# Side-chain recognition between a minibinder and a DUF2383 protein

The target is a DUF2383 domain-containing protein from Lacticaseibacillus.

Target sequence: MIMAKMNKTQMKLMHYAQLINLIMDDTEAEQDQMSPKFDALKQALLDGTMGEFDTDTYAKTIASFQDGTDHYAGMLEKLQAAKVPAKLMGNHKLLTQAFADFQKGCQDMVDSLHDSPAQFDESAFSMAEADQDAASSRLMKYIQKISAMMG

Starting minibinder sequence: MSEELEKLMREVEEAAKKLGGSPWYWIFKLQKAAVAVLAAAGASDEEIREKLERWKRKYERRLQ

Predicted complex (target, then binder):
Amino acid sequence: MIMAKMNKTQMKLMHYAQLINLIMDDTEAEQDQMSPKFDALKQALLDGTMGEFDTDTYAKTIASFQDGTDHYAGMLEKLQAAKVPAKLMGNHKLLTQAFADFQKGCQDMVDSLHDSPAQFDESAFSMAEADQDAASSRLMKYIQKISAMMG
Amino acid sequence: MSEELEKLMREVEEAAKKLGGSPWYWIFKLQKAAVAVLAAAGASDEEIREKLERWKRKYERRLQ
């Protein structure tokens, strides 16, 4: 086929692929921005030094995590509003649910921090981390399935 | 994807693995899958190369 111009079906597939890539790029950017703060919290938890965590840094961490969590909520809205090629609708629904679960895990993690290091809820933090890990594994699974169906 | 892009993807993957820690490697695996979706939809080799070069620079900078 001579490719002078994409047809409507090809354009719909391209727009969908671009949305998936935008979401993953934004997810990468948020993870890059939050990782140092997450690592610092994780190290303090492992070392038993959370009670000595700098309160100003802790407050900035809460704000950063809440901003990232809100950005993920906006990304979820984009997934929910997506124009999805018919053959991908099933896997897209599962992908969207996995992203919703990931976003909820992020909010649960923010909530586990409360207002100060003295209020840090270790059990809730660890559960939120586990929930995020499980959701990210499902994200991987469904993006891979979508890729296989397109190829 | 061309053989050139597949080689570049392997280089980026190796850099991501060297950073260690779950967040760096699982994020790259998500990105790799997302690029495969973009390639399957007909994205140009140049667009894909631009993404791979950006990731390569990011991961190499963090290895320093």
């Amino acid at each position: 086929m001579i490719m002078a111009k994409m047809n409507k079906t090809q354009m719909k597939l391209m727009h969908y692929a671009q949305l998936i890539n935008l979401i993953m790029d934004d997810t990468e950017a948020e993870q890059d921005q939050m990782s140092p703060k997450f690592d610092a919290l994780k190290q303090a938890l492992l070392d038993g030094t959370m009670g000595e965590f700098d309160t100003d840094t802790y407050a900035k961490t809460i704000a950063s995590f809440q901003d990232g969590t809100d950005h993920y909520a906006g990304m979820l809205e984009k997934l929910q509003a997506a124009k999805v090629p018919a053959k991908l609708m099933g896997n897209h629904k599962l992908l969207t649910q996995a992203f919703a679960d990931f976003q909820k895990g992020c909010q649960d993690m923010v909530d586990s921090l409360h207002d100060s290091p003295a209020q840090f809820d270790e059990s809730a933090f660890s559960m939120a981390e586990a929930d995020q890990d499980a959701a990210s594994s499902r994200l991987m699974k469904y993006i891979q399935k979508i890729s296989a169906m397109m190829g | 994807m061309s053989e050139e892009l597949e080689k570049l993807m392997r280089e980026v993957e190796e850099a991501a693995k060297k950073l260690g820690g779950s967040p760096w490697y699982w994020i790259f695996k998500l990105q790799k899958a997302a690029v495969a979706v973009l390639a399957a939809a007909g994205a140009s080799d140049e667009e894909i190369r631009e993404k791979l070069e950006r990731w390569k620079r990011k991961y190499e900078r963090r290895l320093q």

All structures and binding effects described here are computed rather than measured, and however plausible, they remain predictions.

## Along the binder's second helix

The first variant combines A33N and A40T, replacing binder alanines that rest against target I143 and M150, respectively. It ranks far worse than the starting design, which is retained. The variant cannot be placed reliably on the target. Larger, more polar side chains may suit these hydrophobic neighbours poorly, but the two effects cannot be separated.

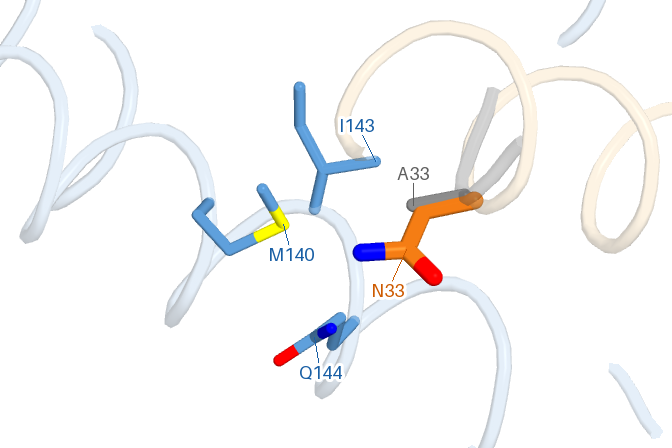
A33N is overlaid on the starting pose near target M140, I143 and Q144, with the old side chain gray, the new one orange and target residues blue. Only one of the repeated predictions is pictured each time, with dashes for its possible hydrogen bonds; the description keeps to bonds found in a majority of the models.

P23R replaces a binder proline that has no consistent contact with the target. Predicted affinity increases greatly, and this becomes the best design so far. R23 hydrogen-bonds to target Q31 and Q132 and lies against F38. The gain could come from these contacts or from removing proline, whose ring restricts the backbone.

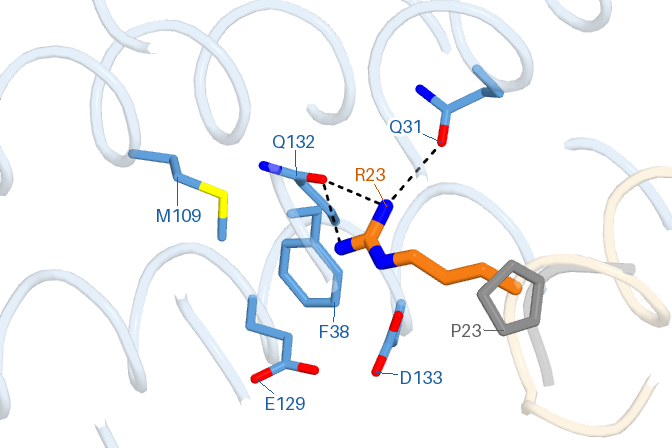
P23R is shown with target Q31, F38, Q132 and D133.

A40L enlarges the binder alanine beside target M150. The substitution is predicted to be severely damaging and is dropped. No dependable bound structure emerges. Since leucine is chemically well matched to methionine, lack of room is the likelier problem, which would also fit the earlier variant containing A40T.

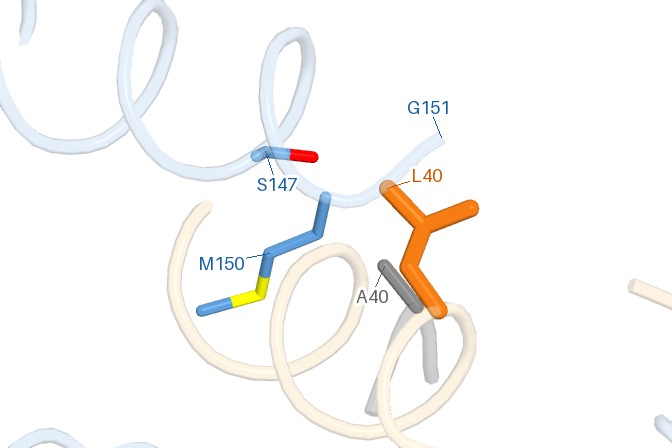
A40L is shown with target S147, M150 and G151.

Q31T shortens a binder glutamine that touches target M24 and hydrogen-bonds to D25 and E28. The variant ranks worse than the best design so far, so glutamine stays. T31 contacts target M24 and E28 without those hydrogen bonds, and binder Y59 replaces W55 as a hydrogen-bond partner of E28. Threonine is probably too short to engage the carboxylates as glutamine does.

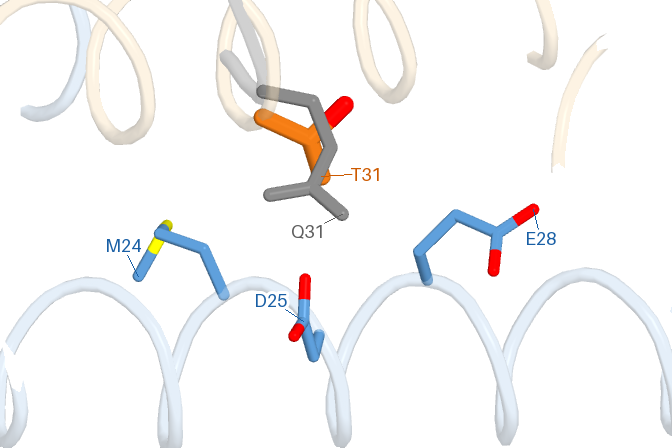
Binder Q31T is shown with target M24, D25 and E28.

## The surface around target M140 and I143

K29L exchanges a binder lysine lying against target M140 for leucine. Predicted affinity is essentially unchanged, and lysine is kept. L29 meets the same methionine, suggesting that this contact uses the hydrocarbon part of the side chain and has little need for its charge.

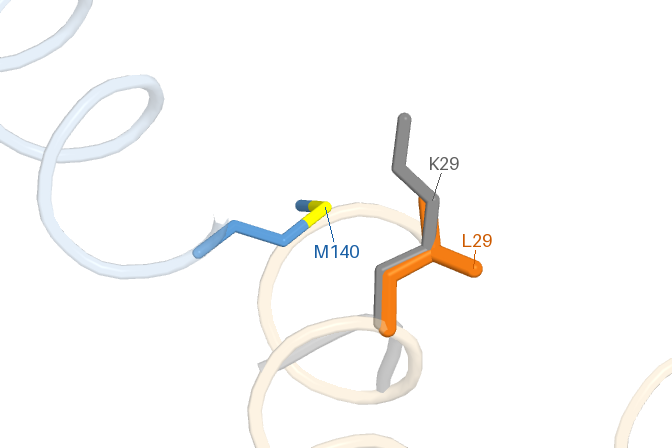
K29L is shown with target M140.

A33V adds two methyl groups to the binder alanine facing target I143. It is predicted to destabilize the complex greatly and is not adopted. V33 touches both I143 and Q144, but binder Q31 loses its hydrogen bond to target D25, and binder L38 parts from target A17 and Q18. New contacts with target E28 and D32 evidently do not compensate. The branched side chain may act as a wedge, shifting the way the helix sits.

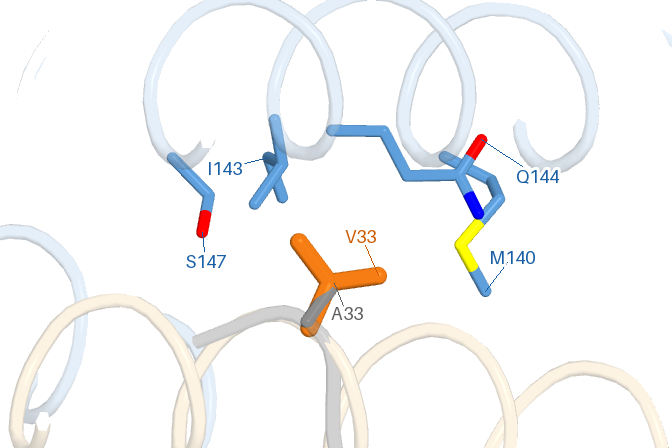
A33V is shown with target M140, I143, Q144 and S147.

The next variant pairs A33Q, again opposite target I143, with A43L, at a binder loop position that only grazes target M14. Predicted affinity decreases sharply, and both alanines stay. Q33 reaches target I143 and Q144, while L43 still hardly meets M14. The binder loses hydrogen bonds from Q31 to target D25 and from the A34 backbone to target N21, along with L38's contact with target Q18. The resemblance to A33V suggests crowding at position 33, although A43L may contribute.

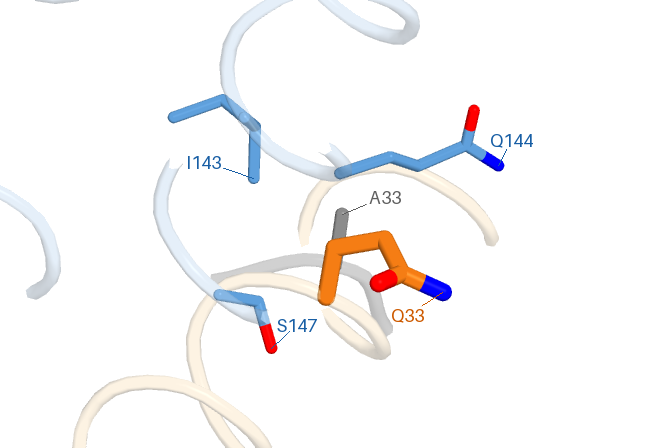
A33Q is shown with target I143, Q144 and S147.

## The third helix and the ends of the interface

K58Y replaces a lysine in the binder's third helix that forms salt bridges with target E28 and D32. This is predicted to diminish binding greatly, and lysine remains. Y58 lies against D32 and hydrogen-bonds to it, but the salt bridges are gone. A neutral hydroxyl is probably a poor substitute for a positive charge between two carboxylates.

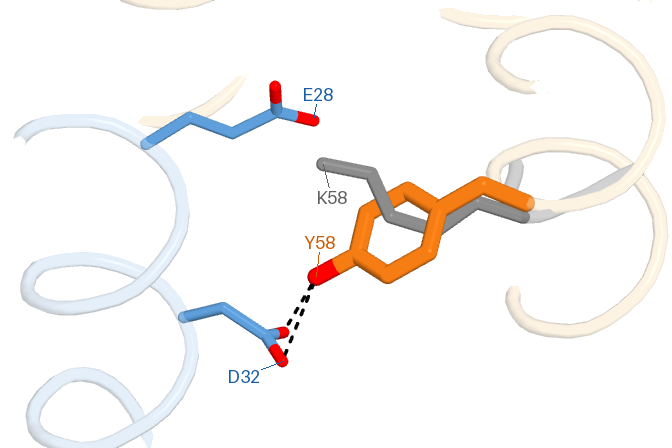
K58Y is shown with target E28 and D32.

R23T, near the start of the second helix, removes the binder arginine that reaches target Q31, F38 and Q132. The substitution is predicted to be tolerated, with no clear gain or loss, and arginine is retained. T23 merely brushes target S35. The arginine's contacts therefore appear dispensable, and the earlier gain from P23R probably owes more to the removal of proline.

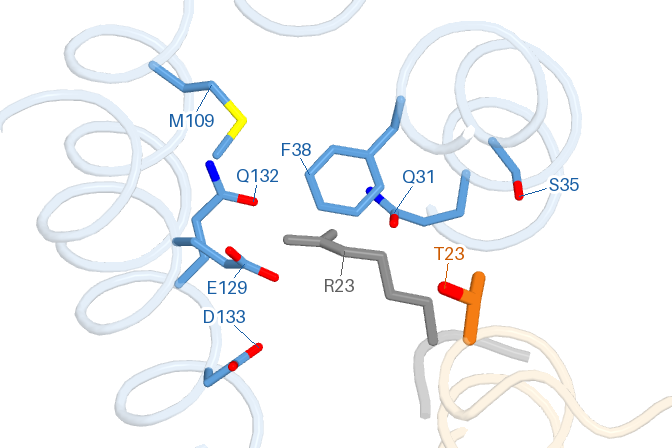
R23T is shown with target Q31, S35, F38 and Q132.

V37K and K51R come together. Binder V37 nestles among target A17, I146, S147 and M150, while binder K51 forms a salt bridge with target D25. The pair ranks far worse than the best design so far and is discarded. Its bound arrangement is too uncertain to assign contacts. Placing a charge in a largely hydrophobic pocket seems the likelier cause, since K51R conserves charge, but neither substitution is tested alone.

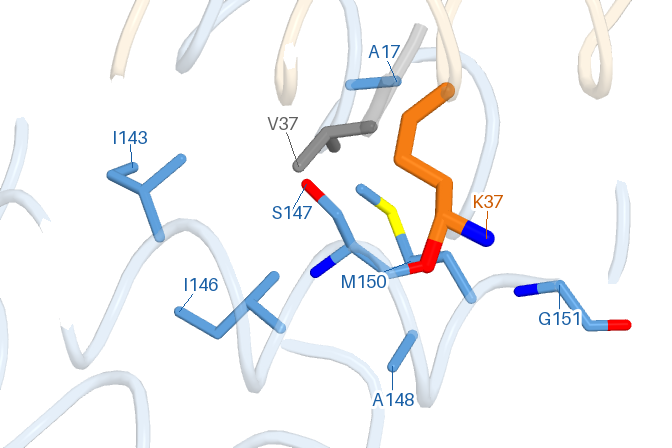
V37K is shown with target A17, I146, S147 and M150.

## Target D25, E28 and their surroundings

Q31K gives a positive charge to the binder position that touches target M24 and hydrogen-bonds to D25 and E28. It is predicted to boost binding and is carried forward. K31 lies along M24 and E28 and forms salt bridges with both D25 and E28. Elsewhere, binder K51 gains contact with target N21, while binder R23 loses its hydrogen bond to target Q31 and binder L38 leaves target Q18.

Binder Y59 again takes over from W55 at target E28, but that also happens with Q31T and is unlikely to explain the gain alone. Reach and charge fit the whole series: threonine falls short, glutamine hydrogen-bonds to the acids, and lysine adds electrostatic attraction.

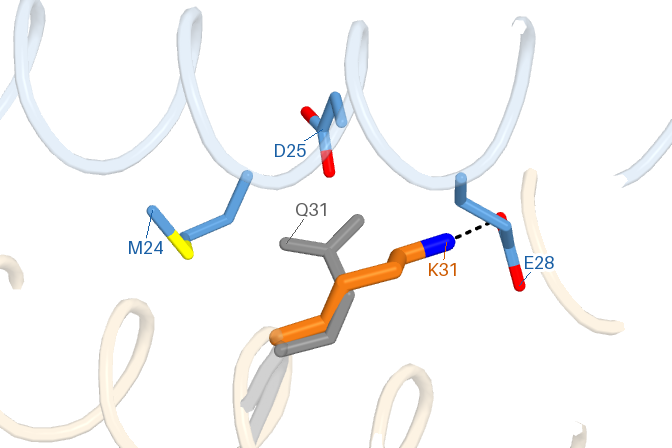
Binder Q31K is shown with target M24, D25 and E28.

I27V trims a binder isoleucine touching target T27, E28 and Q31, while the accompanying K31Q removes the lysine paired with target D25 and E28. Predicted affinity decreases, leaving the best design so far unchanged. V27 keeps E28 and Q31 as neighbours but loses T27. The restored glutamine offers hydrogen bonds in place of salt bridges, although binder R54 now pairs with target D25. Reversing Q31K could account for the decline, so the effect of I27V is unresolved.

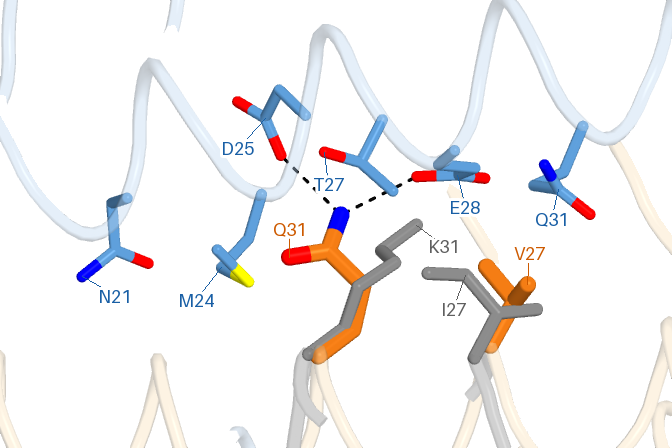
Binder K31Q and I27V are shown with target M24, D25, T27, E28 and Q31.

W26M and I27L alter adjacent binder residues, the tryptophan contacting target F102 and S136, and the isoleucine contacting target T27, E28 and Q31. Together they are predicted to stabilize the complex, and both enter the best design so far. M26 retains only S136, and L27 retains E28 and Q31, so the contacts do not explain the gain. Methionine and leucine both favor helices, which may help, but neither can be credited individually.

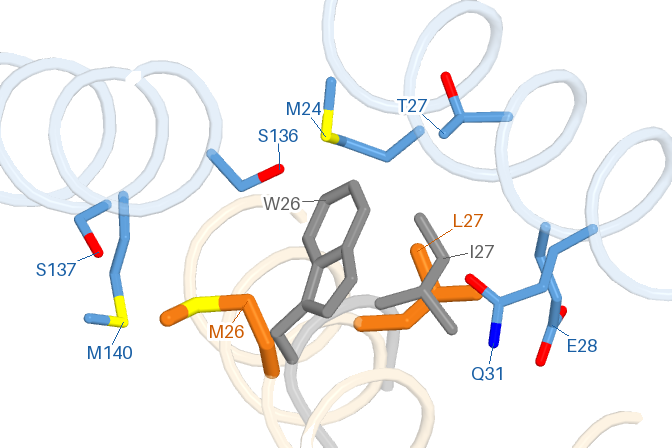
W26M and I27L are shown with target T27, E28, Q31 and S136.

## The first helix and the rim near target S147

E6K reverses a charge in the binder's first helix, at a position with no lasting target contact. It comes with A36G, at a binder alanine that skims target S147. The variant ranks worse and is set aside. K6 remains unengaged and G36 marginal, while binder A34 gains contact with target I20 and binder K31 loses its salt bridge to target D25. That loss may matter, though any link to the substitutions is indirect.

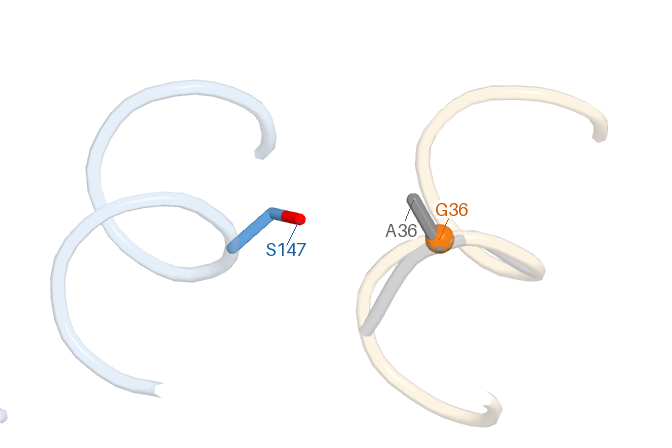
A36G, from the variant also carrying E6K, is shown with target S147.

L8I and K17E change two first-helix binder residues, neither in regular contact with the target. The combination is predicted to diminish binding and is not kept. The new side chains also stay out of the interface. Binder A34 and L38 gain contacts with target I20 and Q18, respectively, yet the bridge from binder K31 to target D25 again disappears. Altered internal packing or charge balance may be felt at the binding face.

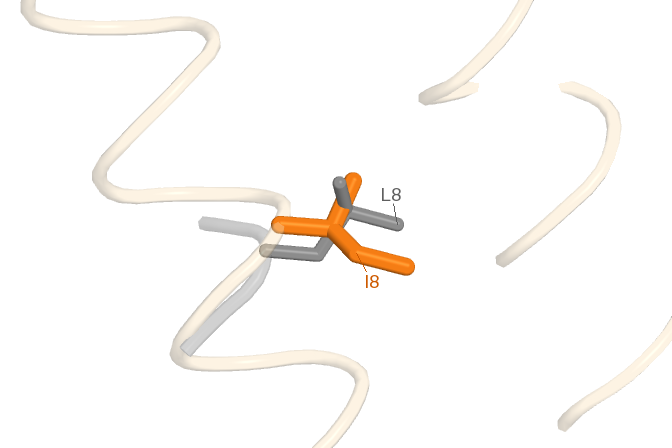
L8I is shown with no target residue close enough to be drawn.

A36G alone removes the binder methyl group at the edge of target S147. The variant ranks about level with the best design so far, and alanine stays. The G36 backbone hydrogen-bonds to S147, binder S22 hydrogen-bonds to target D39, and binder V37 gains contact with target I143. Glycine's cost to helix stability may offset these additions. The result also points to E6K, alone or in combination with glycine, as the likely liability in the earlier pair.

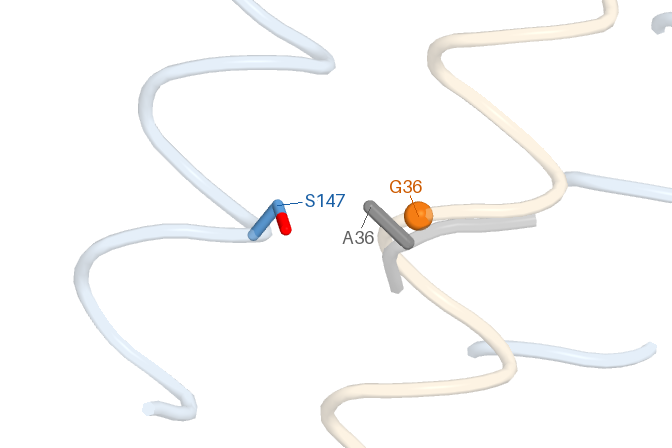
A36G is shown with target S147.

## The interface as a whole

The best design overall carries P23R, W26M, I27L and Q31K. It ranks far better than the starting design, and its interface is predicted with confidence.

Final minibinder sequence: MSEELEKLMREVEEAAKKLGGSRWYMLFKLKKAAVAVLAAAGASDEEIREKLERWKRKYERRLQ

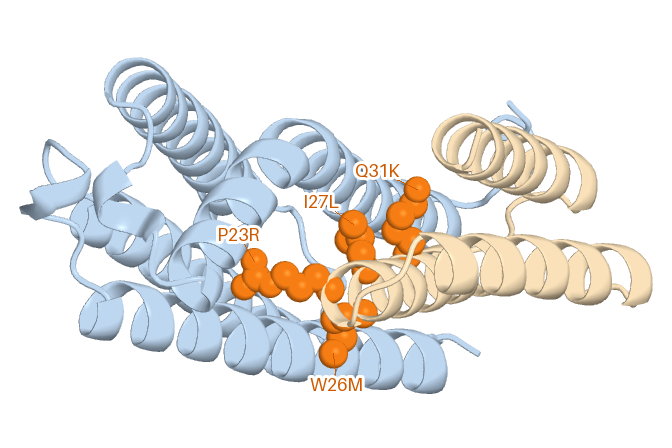
The final complex is shown with the target pale blue, the binder pale orange and the side chains that differ from the start as orange spheres.

The predictions favor a closely fitted hydrophobic face on the binder's second helix. L30 meets target M24, L139 and M140, V37 occupies the pocket lined by target A17, I146 and M150, and A34, L38 and A41 follow the target helix from M14 to M24. Alanine is preferred at binder positions 33 and 40, where even the hydrophobic enlargements tried are predicted to be very damaging.

Beside this face, the predictions favor long, positively charged side chains opposite target D25, E28 and D32. Lysines at binder positions 31 and 58 have the clearest support, with K51 and R62 supplying further salt bridges. Methionine and leucine are favored as a pair at binder positions 26 and 27. Position 29 accepts lysine or leucine, and position 23 accepts arginine or threonine, although R23 engages target Q132 and D133 in the final model.

The predictions argue against proline at binder position 23, added bulk at 33 or 40, neutral replacements for the lysines at 31 and 58, and probably a charge at 37. They also counsel care in the first helix, where substitutions can lower predicted affinity without touching the target.